The site on this target, an S1 motif domain-containing protein from Actinomycetes, poses a problem of mixed chemistry. Its strands and loops set tyrosines and aliphatic side chains beside arginines and glutamates, so a binder has to cover greasy surface without leaving nearby polar groups buried and unpaired.

The target sequence is: MSDLTPRRVRGTVTRHEPYGFYVDFGEKAEGVVVVTMVAQDSSESNPPFPAVGAVIDAVLLGYTEIGGEPRLSVRPQDFESLDE

The starting binder is a nanobody (VHH): QVQLVESGGGLVQAGGSLRLSCAASGRTFSIYSMGWFRQAPGKEREIVGAINWDGGSTYYADSVRGRVTISRDYAQNTVYLQMNSLKPEDTAVYYCAADPSVLSPAALHARFFFYWGQGTQVTVSS

The two are predicted to dock like this:
């Protein structure tokens, strides 16, 4: 992972997958919210995903080294970390 | 904001053992699940094994099951990969990775781990 300054983004959920969901937040590539980055309690194995088409806020954590995908979170604690 | 540094790699004869270490810097080590991945030349980075943030769950890839053990030391902020009965096929660069969430079988892929070390070479000779 290269230089990362997490930031709030807003986007539209485009699809669900067993491992998480994708968000179009205005960049070239859609970001992924992995299933472990959905609920405050990351131990939840099947957290509910926002509906396809929903407009949501998320935290852009950065871009993964493998694949270059934007990695997003919707966990409350990741939003809270932005204020520090 | 986690920095990971692997060590313990080297040259070992087939059938031998190595213990890899991954030292994490940061006060938040206890909230990260940790994984070990490996990458042979020309291949994708693949999971070897992972351990949950609380140490309660572990996962091992089928190719190494029964031969490797992951453990973590919260006082030293270090995760270990003990590898036994090494085979030439285990030759690879081994990477430590961290993710700020609990392990999920659906997400045990390199593309989903956020923080990475620089890697340590393991070479197993016959």
């Amino acid at each position: 992972m290269s230089d990362l300054t997490p930031r709030r983004v807003r986007g539209t959920v485009t699809r669900h997958e067993p491992y998480g969901f994708y968000v179009d937040f205005g960049e070239k590539a859609e970001g992924v919210v992995v299933v472990t980055m959905v609920a405050q309690d990351s131990s939840e194995s099947n957290p509910p995903f926002p509906a396809v088409g929903a407009v949501i806020d998320a935290v852009l954590l950065g871009y993964t080294e493998i694949g270059g995908e934007p990695r997003l979170s919707v966990r409350p604690q990741d939003f809270e970390s932005l204020d520090e | 904001q986690v920095q990971l540094v692997e060590s313990g790699g080297g040259l070992v004869q087939a059938g031998g053992s190595l213990r890899l270490s991954c030292a994490a810097s940061g006060r938040t080590f206890s909230i990260y699940s940790m994984g070990w991945f490996r990458q042979a030349p020309g291949k994708e980075r693949e999971i070897v094994g992972a351990i949950n943030w609380d140490g309660g769950s572990t996962y091992y890839a089928d190719s190494v099951r029964g031969r490797v053990t992951i453990s973590r030391d919260y006082a030293q902020n270090t995760v270990y990969l003990q590898m036994n009965s090494l085979k030439p096929e285990d030759t690879a660069v081994y990477y430590c990775a961290a993710d700020p969430s609990v392990l999920s079988p659906a997400a045990l892929h390199a593309r989903f781990f956020f923080y990475w070390g620089q890697g340590t070479q393991v070479t197993v000779s016959s």

Residues are numbered sequentially along each chain, with no antibody numbering scheme. All structures and binding outcomes here come from computation, and none has been measured. Each variant is built on the running best and compared with it, beginning with the starting design, which the modelling cannot place reliably on the target.

## Variant 1: P100Q

P100Q exchanges a rigid proline in the binder's CDR3 loop for a flexible, polar glutamine. The proline has no dependable contacts to describe yet. As far as binding the target goes, the replacement is predicted to be detrimental. The placement remains uncertain, so contacts cannot explain the loss, and the starting design stays.

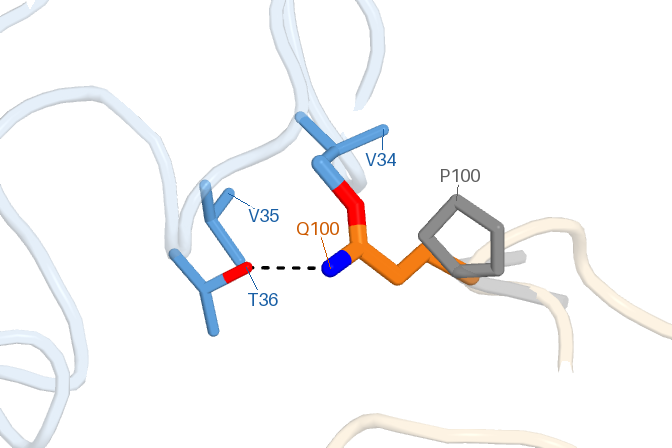
P100Q near target V34, V35 and T36, with the old binder laid onto the new pose, the old side chain gray, the new one orange and target residues blue. Only one of the repeated predictions is pictured each time, with dashes for its possible hydrogen bonds; the text follows the consensus of the predictions, so the two can differ.

## Variant 2: F114M

F114M replaces a CDR3 phenylalanine, also without known contacts, with methionine. By the calculation, it appears to boost binding, and it becomes the running best. The binder now has a definite position: M114 lies against target L61, G62 and R71, and its backbone hydrogen-bonds to the backbone of target E65. A slender, bendable hydrophobic chain probably fits these strands better than a rigid ring.

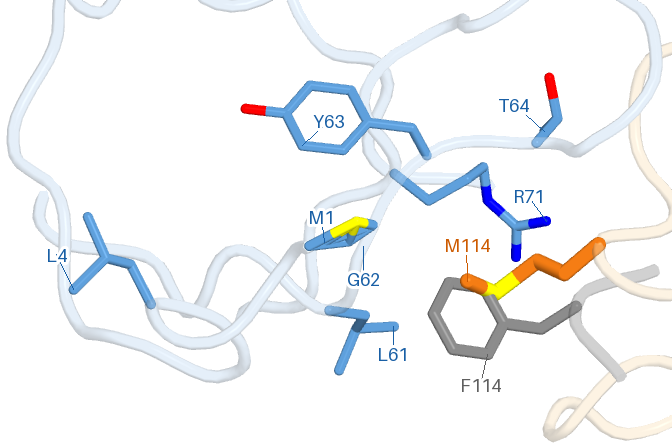
F114M among target L61, G62, Y63, T64 and R71.

## Variant 3: F112D

Binder F112, in CDR3, rests on target Y19 and V34 and makes a backbone hydrogen bond to target R71. With aspartate there, the binder ends up binding far worse in the prediction, and the replacement is dropped. No reliable placement survives. Although an arginine is nearby, a short, charged side chain is probably a poor cover for the tyrosine and valine.

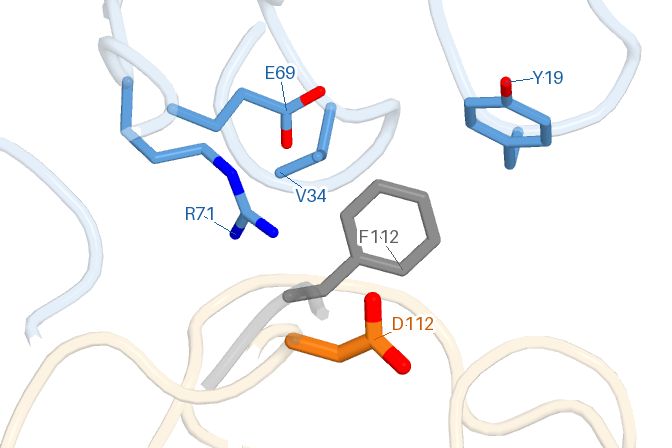
F112D with target Y19, V34, E69 and R71.

## Variant 4: S104K

S104K puts a long, positive lysine in place of a CDR3 serine that only grazes target V35 and T36. This variant is classed as affinity-reducing in the model and is set aside. Its position on the target becomes uncertain. The serine's faint contacts do not explain this, though the loop may lack room for lysine.

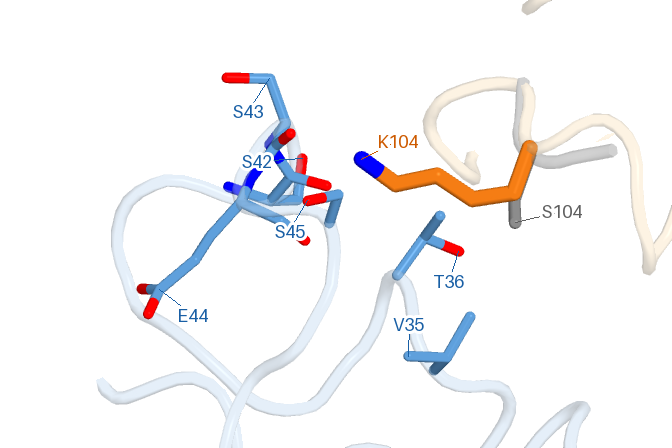
S104K, laid onto the earlier design's pose, near target V35, T36 and S42 to S45.

## Variant 5: P105R and F112L

Two CDR3 residues change together: P105, which has no lasting target contact, and F112, which covers target Y19 and V34. With P105R and F112L, the binder is predicted to grip the target better, and both are carried forward.

R105 finds no steady partner. L112 keeps target Y19 and the backbone bond to target R71 but gives up V34. Elsewhere, binder R111 gains a hydrogen bond to target Y19, and the backbone of binder V102 gains one to target T36, while binder S101 loses its own bond to T36. The loop seems to resettle, and neither replacement can be credited alone.

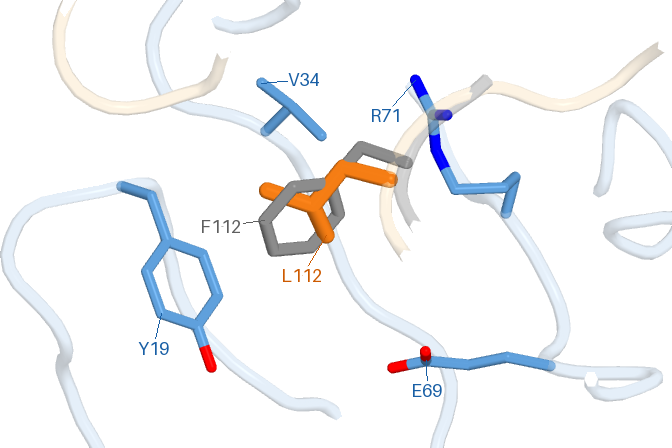
F112L with target Y19, V34, E69 and R71.

## Variant 6: D99G

Binder D99, near the start of CDR3, forms a salt bridge with target R71, and D99G removes its side chain. It would seem that this leaves predicted affinity far lower, so D99 stays. The variant has no trustworthy placement. Losing the charge pair is the likely cause, although glycine may also loosen the loop.

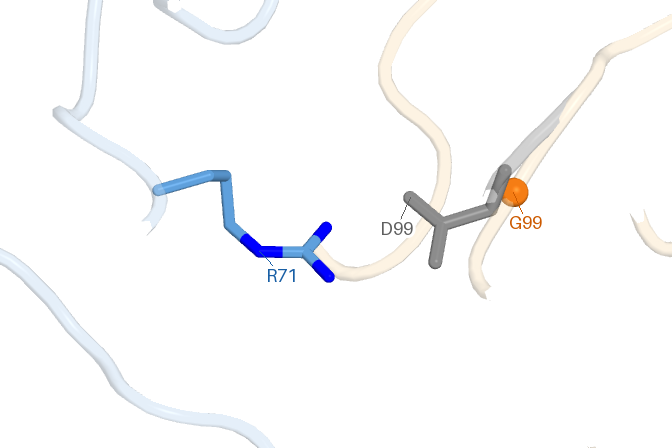
D99G, laid onto the earlier design's pose, beside target R71.

## Variant 7: A110G and R111Y

In CDR3, A110 brushes target I66 and R111 hydrogen-bonds to target Y19. For binding, changing them to glycine and tyrosine is computed to be severely detrimental, and neither is kept. The binder no longer settles in a dependable position. Tyrosine may fail to reproduce arginine's bond, or glycine may make the backbone too mobile; the pair cannot separate these explanations.

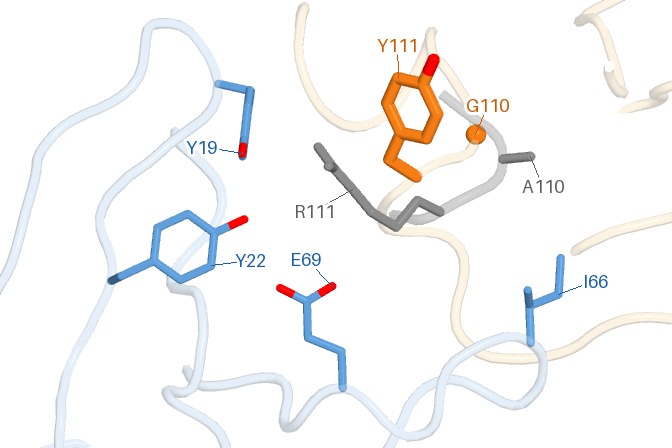
A110G and R111Y, laid onto the earlier design's pose, with target Y19, Y22, I66 and E69.

## Variant 8: M114Q

M114Q replaces the binder methionine lying against target L61, G62 and R71. According to the modelling, it appears to compromise binding badly, and it is discarded. The placement becomes unreliable. Glutamine has about the same length and flexibility as methionine but ends in a polar amide, which suggests that this spot needs a nonpolar side chain.

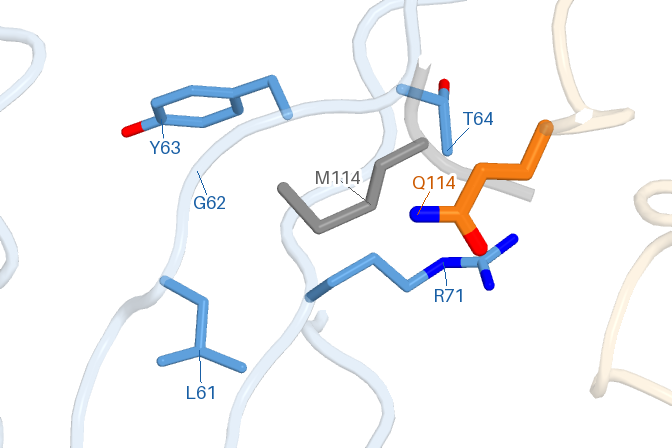
M114Q among target L61, G62, Y63, T64 and R71.

## Variant 9: Y115S

Binder Y115, at the end of CDR3, leans on target E65. As for shrinking it to serine, the binder ends up with weaker predicted binding, so tyrosine stays. S115 hardly reaches E65, and a regained hydrogen bond from binder S101 to target T36 does not compensate. The ring probably supplies useful surface against the glutamate side chain.

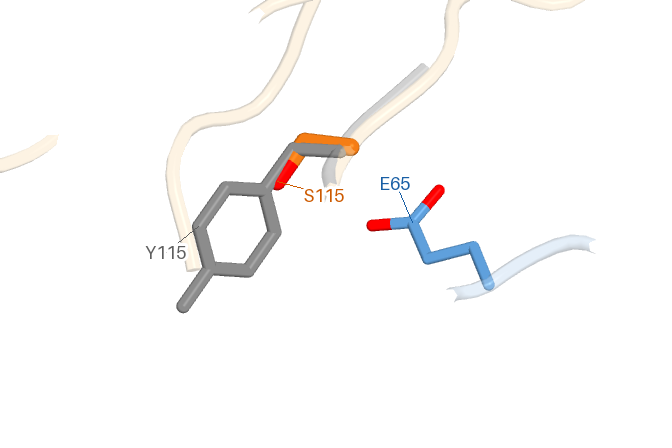
Y115S beside target E65.

## Variant 10: P100N and Y115F

Binder P100 now sits against target M37, and binder Y115 against target E65. The variant carrying P100N and Y115F is classed as strongly affinity-reducing in the model and goes no further. It cannot be placed with any certainty. Asparagine sacrifices proline's rigidity and nonpolar ring, as glutamine did earlier, but the missing tyrosine hydroxyl could also contribute.

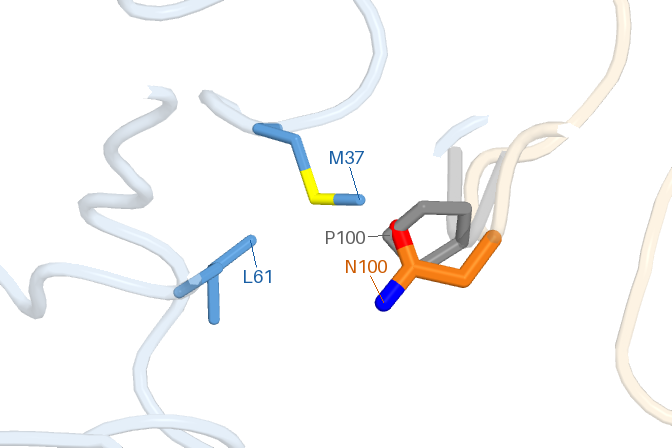
P100N with target M37 and L61.

## Variant 11: L112M

Binder L112 touches target Y19, and its backbone bonds to target R71. With L112M, the binder is expected to grip the target far worse, and leucine is retained. No dependable placement emerges. Since both residues are hydrophobic, shape probably matters here: an unbranched, mobile chain may sit less securely than leucine or the original phenylalanine.

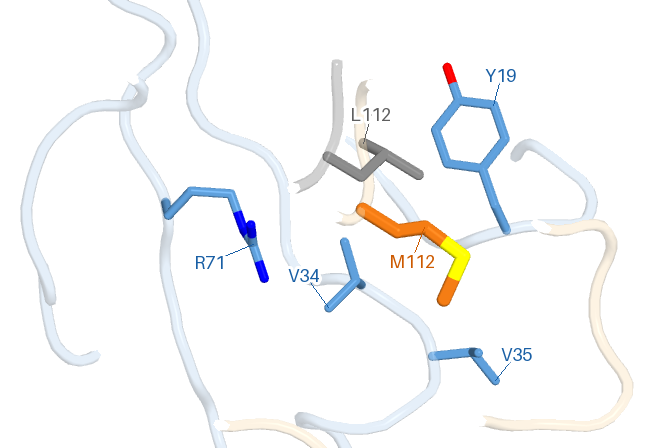
L112M with target Y19, V34, V35 and R71.

## Variant 12: M114F

M114F restores the original phenylalanine where binder M114 meets target L61, G62 and R71 and pairs its backbone with target E65. It would seem that this leaves computed affinity far lower, and methionine stays. The binder adopts a different pose, with F114 against target L61, G62, Y63, T64 and R71 but without the backbone bond to E65. The ring may be too bulky to allow that pairing, and touching more residues does not make up for it.

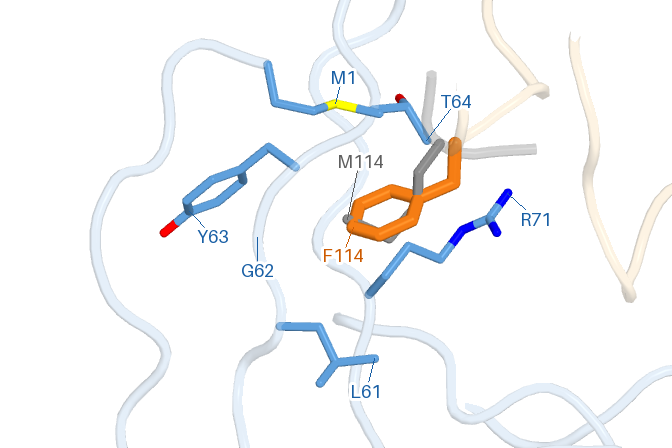
M114F among target L61, G62, Y63, T64 and R71.

## Variant 13: L103R and M114L

CDR3 residue L103, in glancing contact with target T36, becomes arginine, while M114, against target L61, G62 and R71, becomes leucine. As far as binding goes, the combination is predicted to be highly detrimental and is not kept. The placement is again uncertain. Branched leucine may not fit methionine's space, but the new charge at 103 could equally be responsible.

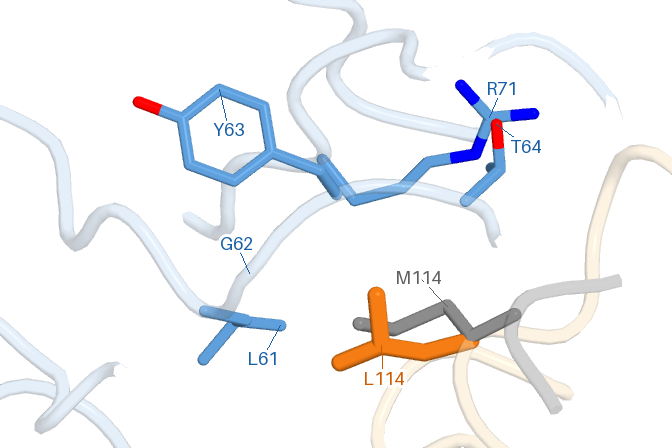
M114L among target L61, G62, Y63, T64 and R71.

## Variant 14: S101A

S101A removes the hydroxyl from a CDR3 serine that rests against target M37. By the calculation, this appears to improve binding, and it joins the running best. A101 keeps the contact with M37. The serine has no hydrogen bond to target T36 in the preceding design, so the gain plausibly comes from removing an unpaired polar group beside a greasy side chain.

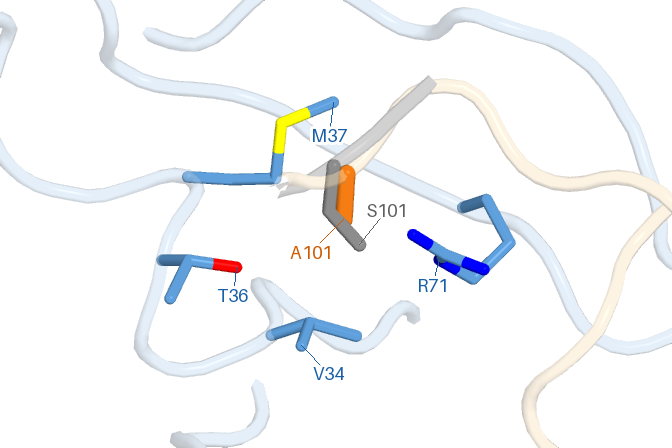
S101A with target V34, T36, M37 and R71.

## Variant 15: V102L and L112I

In CDR3, V102 touches target T36 and bonds to it through the backbone, while L112 touches target Y19 and bonds to target R71. As for V102L with L112I, the binder ends up binding far worse in the model, and both are dropped. All those contacts persist, and binder A106 even gains one with target P18, so the contacts do not explain the result. Altered branching at either position might strain the loop.

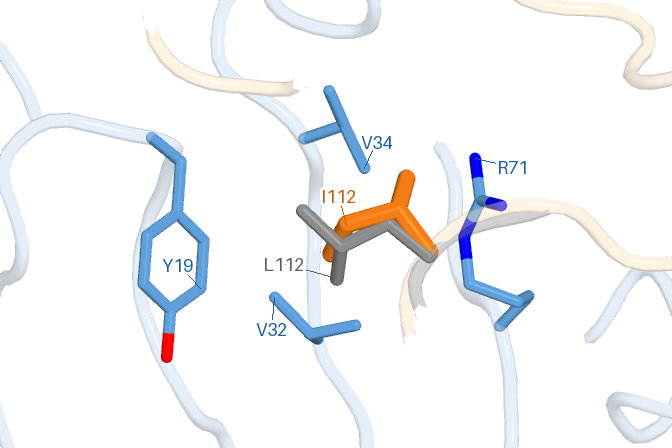
L112I with target Y19, V32, V34 and R71.

## Variant 16: V102P

V102P introduces proline at the binder valine that contacts target T36 through both packing and a backbone hydrogen bond. The prediction classes this variant as affinity-enhancing, and it becomes the running best. Both interactions remain; proline has no backbone NH, so its bond must use the carbonyl oxygen. With the contacts unchanged, a reasonable inference is that the ring holds the loop closer to its bound shape.

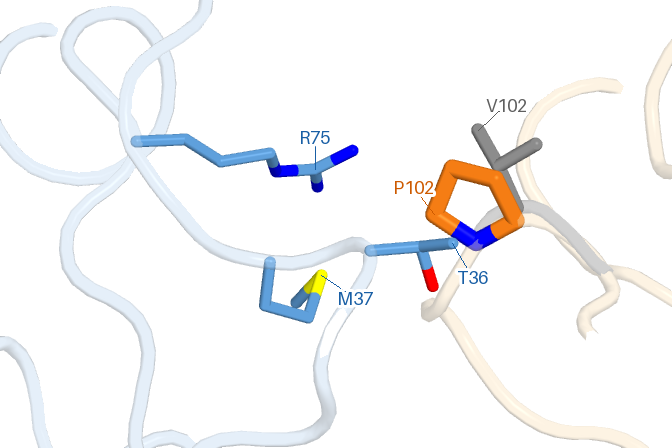
V102P with target T36, M37 and R75.

## Variant 17: H109I

H109I places isoleucine at a CDR3 histidine with no consistent target contact. With it, the binder is predicted to grip the target about as well as before, and the running best is unchanged. I109 reaches target Y19, binder P102 meets target S42, and binder R111 meets target E69. These added contacts may be too peripheral to matter, or offset by costs elsewhere.

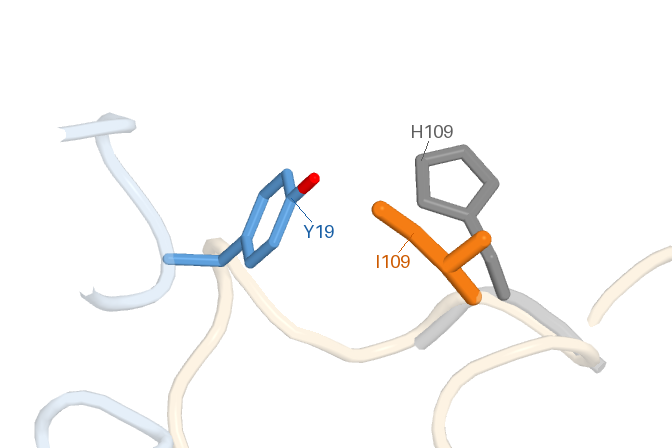
H109I beside target Y19.

## Variant 18: D99T

D99T replaces the binder aspartate paired with target R71 with a small, polar, uncharged threonine. It would seem that modelled affinity ends up far lower, so aspartate remains. The binder has no reliable placement. Threonine can hydrogen-bond and is less flexible than glycine, yet both fare badly, which points to the negative charge as the important feature.

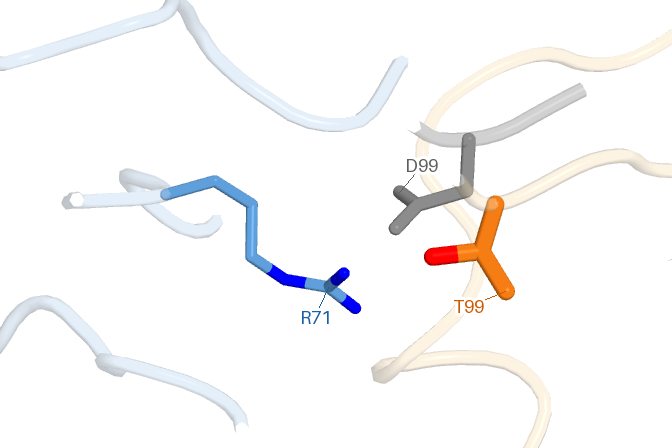
D99T beside target R71.

## Variant 19: W53L

W53L trims a CDR2 tryptophan that makes no sustained contact with the target. For binding, the replacement is predicted to be neutral, and it is not carried forward. L53 makes no steady contact either, probably because this position lies outside the interface.

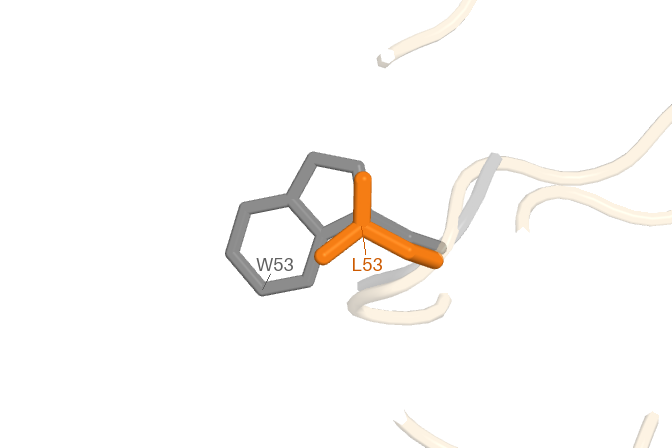
W53L, with no target residue close enough to be drawn.

## What the target asks of a binder

The best design overall is variant 16, which carries S101A, V102P, P105R, F112L and F114M. It is predicted to bind far better than the starting design, with a confidently modelled interface.

Its sequence is: QVQLVESGGGLVQAGGSLRLSCAASGRTFSIYSMGWFRQAPGKEREIVGAINWDGGSTYYADSVRGRVTISRDYAQNTVYLQMNSLKPEDTAVYYCAADPAPLSRAALHARLFMYWGQGTQVTVSS

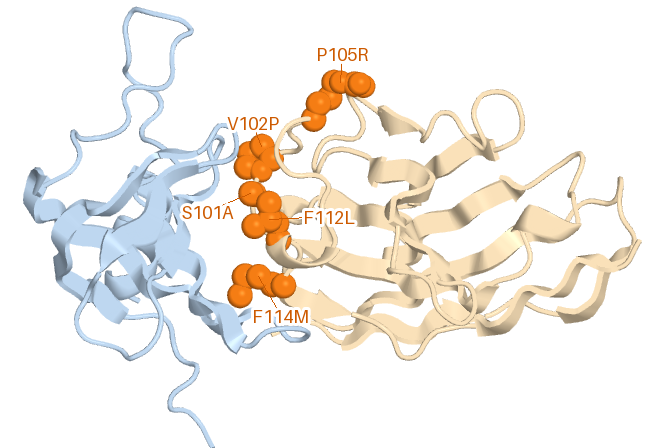
The whole final complex, with the target pale blue, the binder pale orange and side chains that differ from the start as orange spheres.

The predictions favor an interface carried by CDR3. At binder position 99 they want a negative side chain to pair with target R71. At 114 they prefer methionine, slim and nonpolar, which in the final design lies against target G62, Y63 and R71 while its backbone pairs with target E65. Beside it, the large ring of binder Y115 covers E65. The binder framework adds support that no variant tests: R45 and W116 contact target I66, and the W116 backbone bonds to E65.

Against target V34, T36 and M37, the predictions favor the compact, nonpolar binder stretch P100, A101 and P102, with a backbone bond to T36. Around target Y19 they favor binder A106, a hydrogen bond from R111 and leucine at 112, whose backbone bonds to target R71. The evidence for R111, and for leucine over phenylalanine, comes only from paired replacements.

The changes to avoid, by these predictions, are loss of the charge at 99, glutamine at 100, lysine at 104, aspartate or methionine at 112, glutamine or phenylalanine at 114, and serine at 115. Even exchanges between hydrophobic residues can be costly here, and extra contacts alone do not raise predicted affinity. What the models favor is a well-fitted, probably stiffened loop that preserves its salt bridge and backbone hydrogen bonds.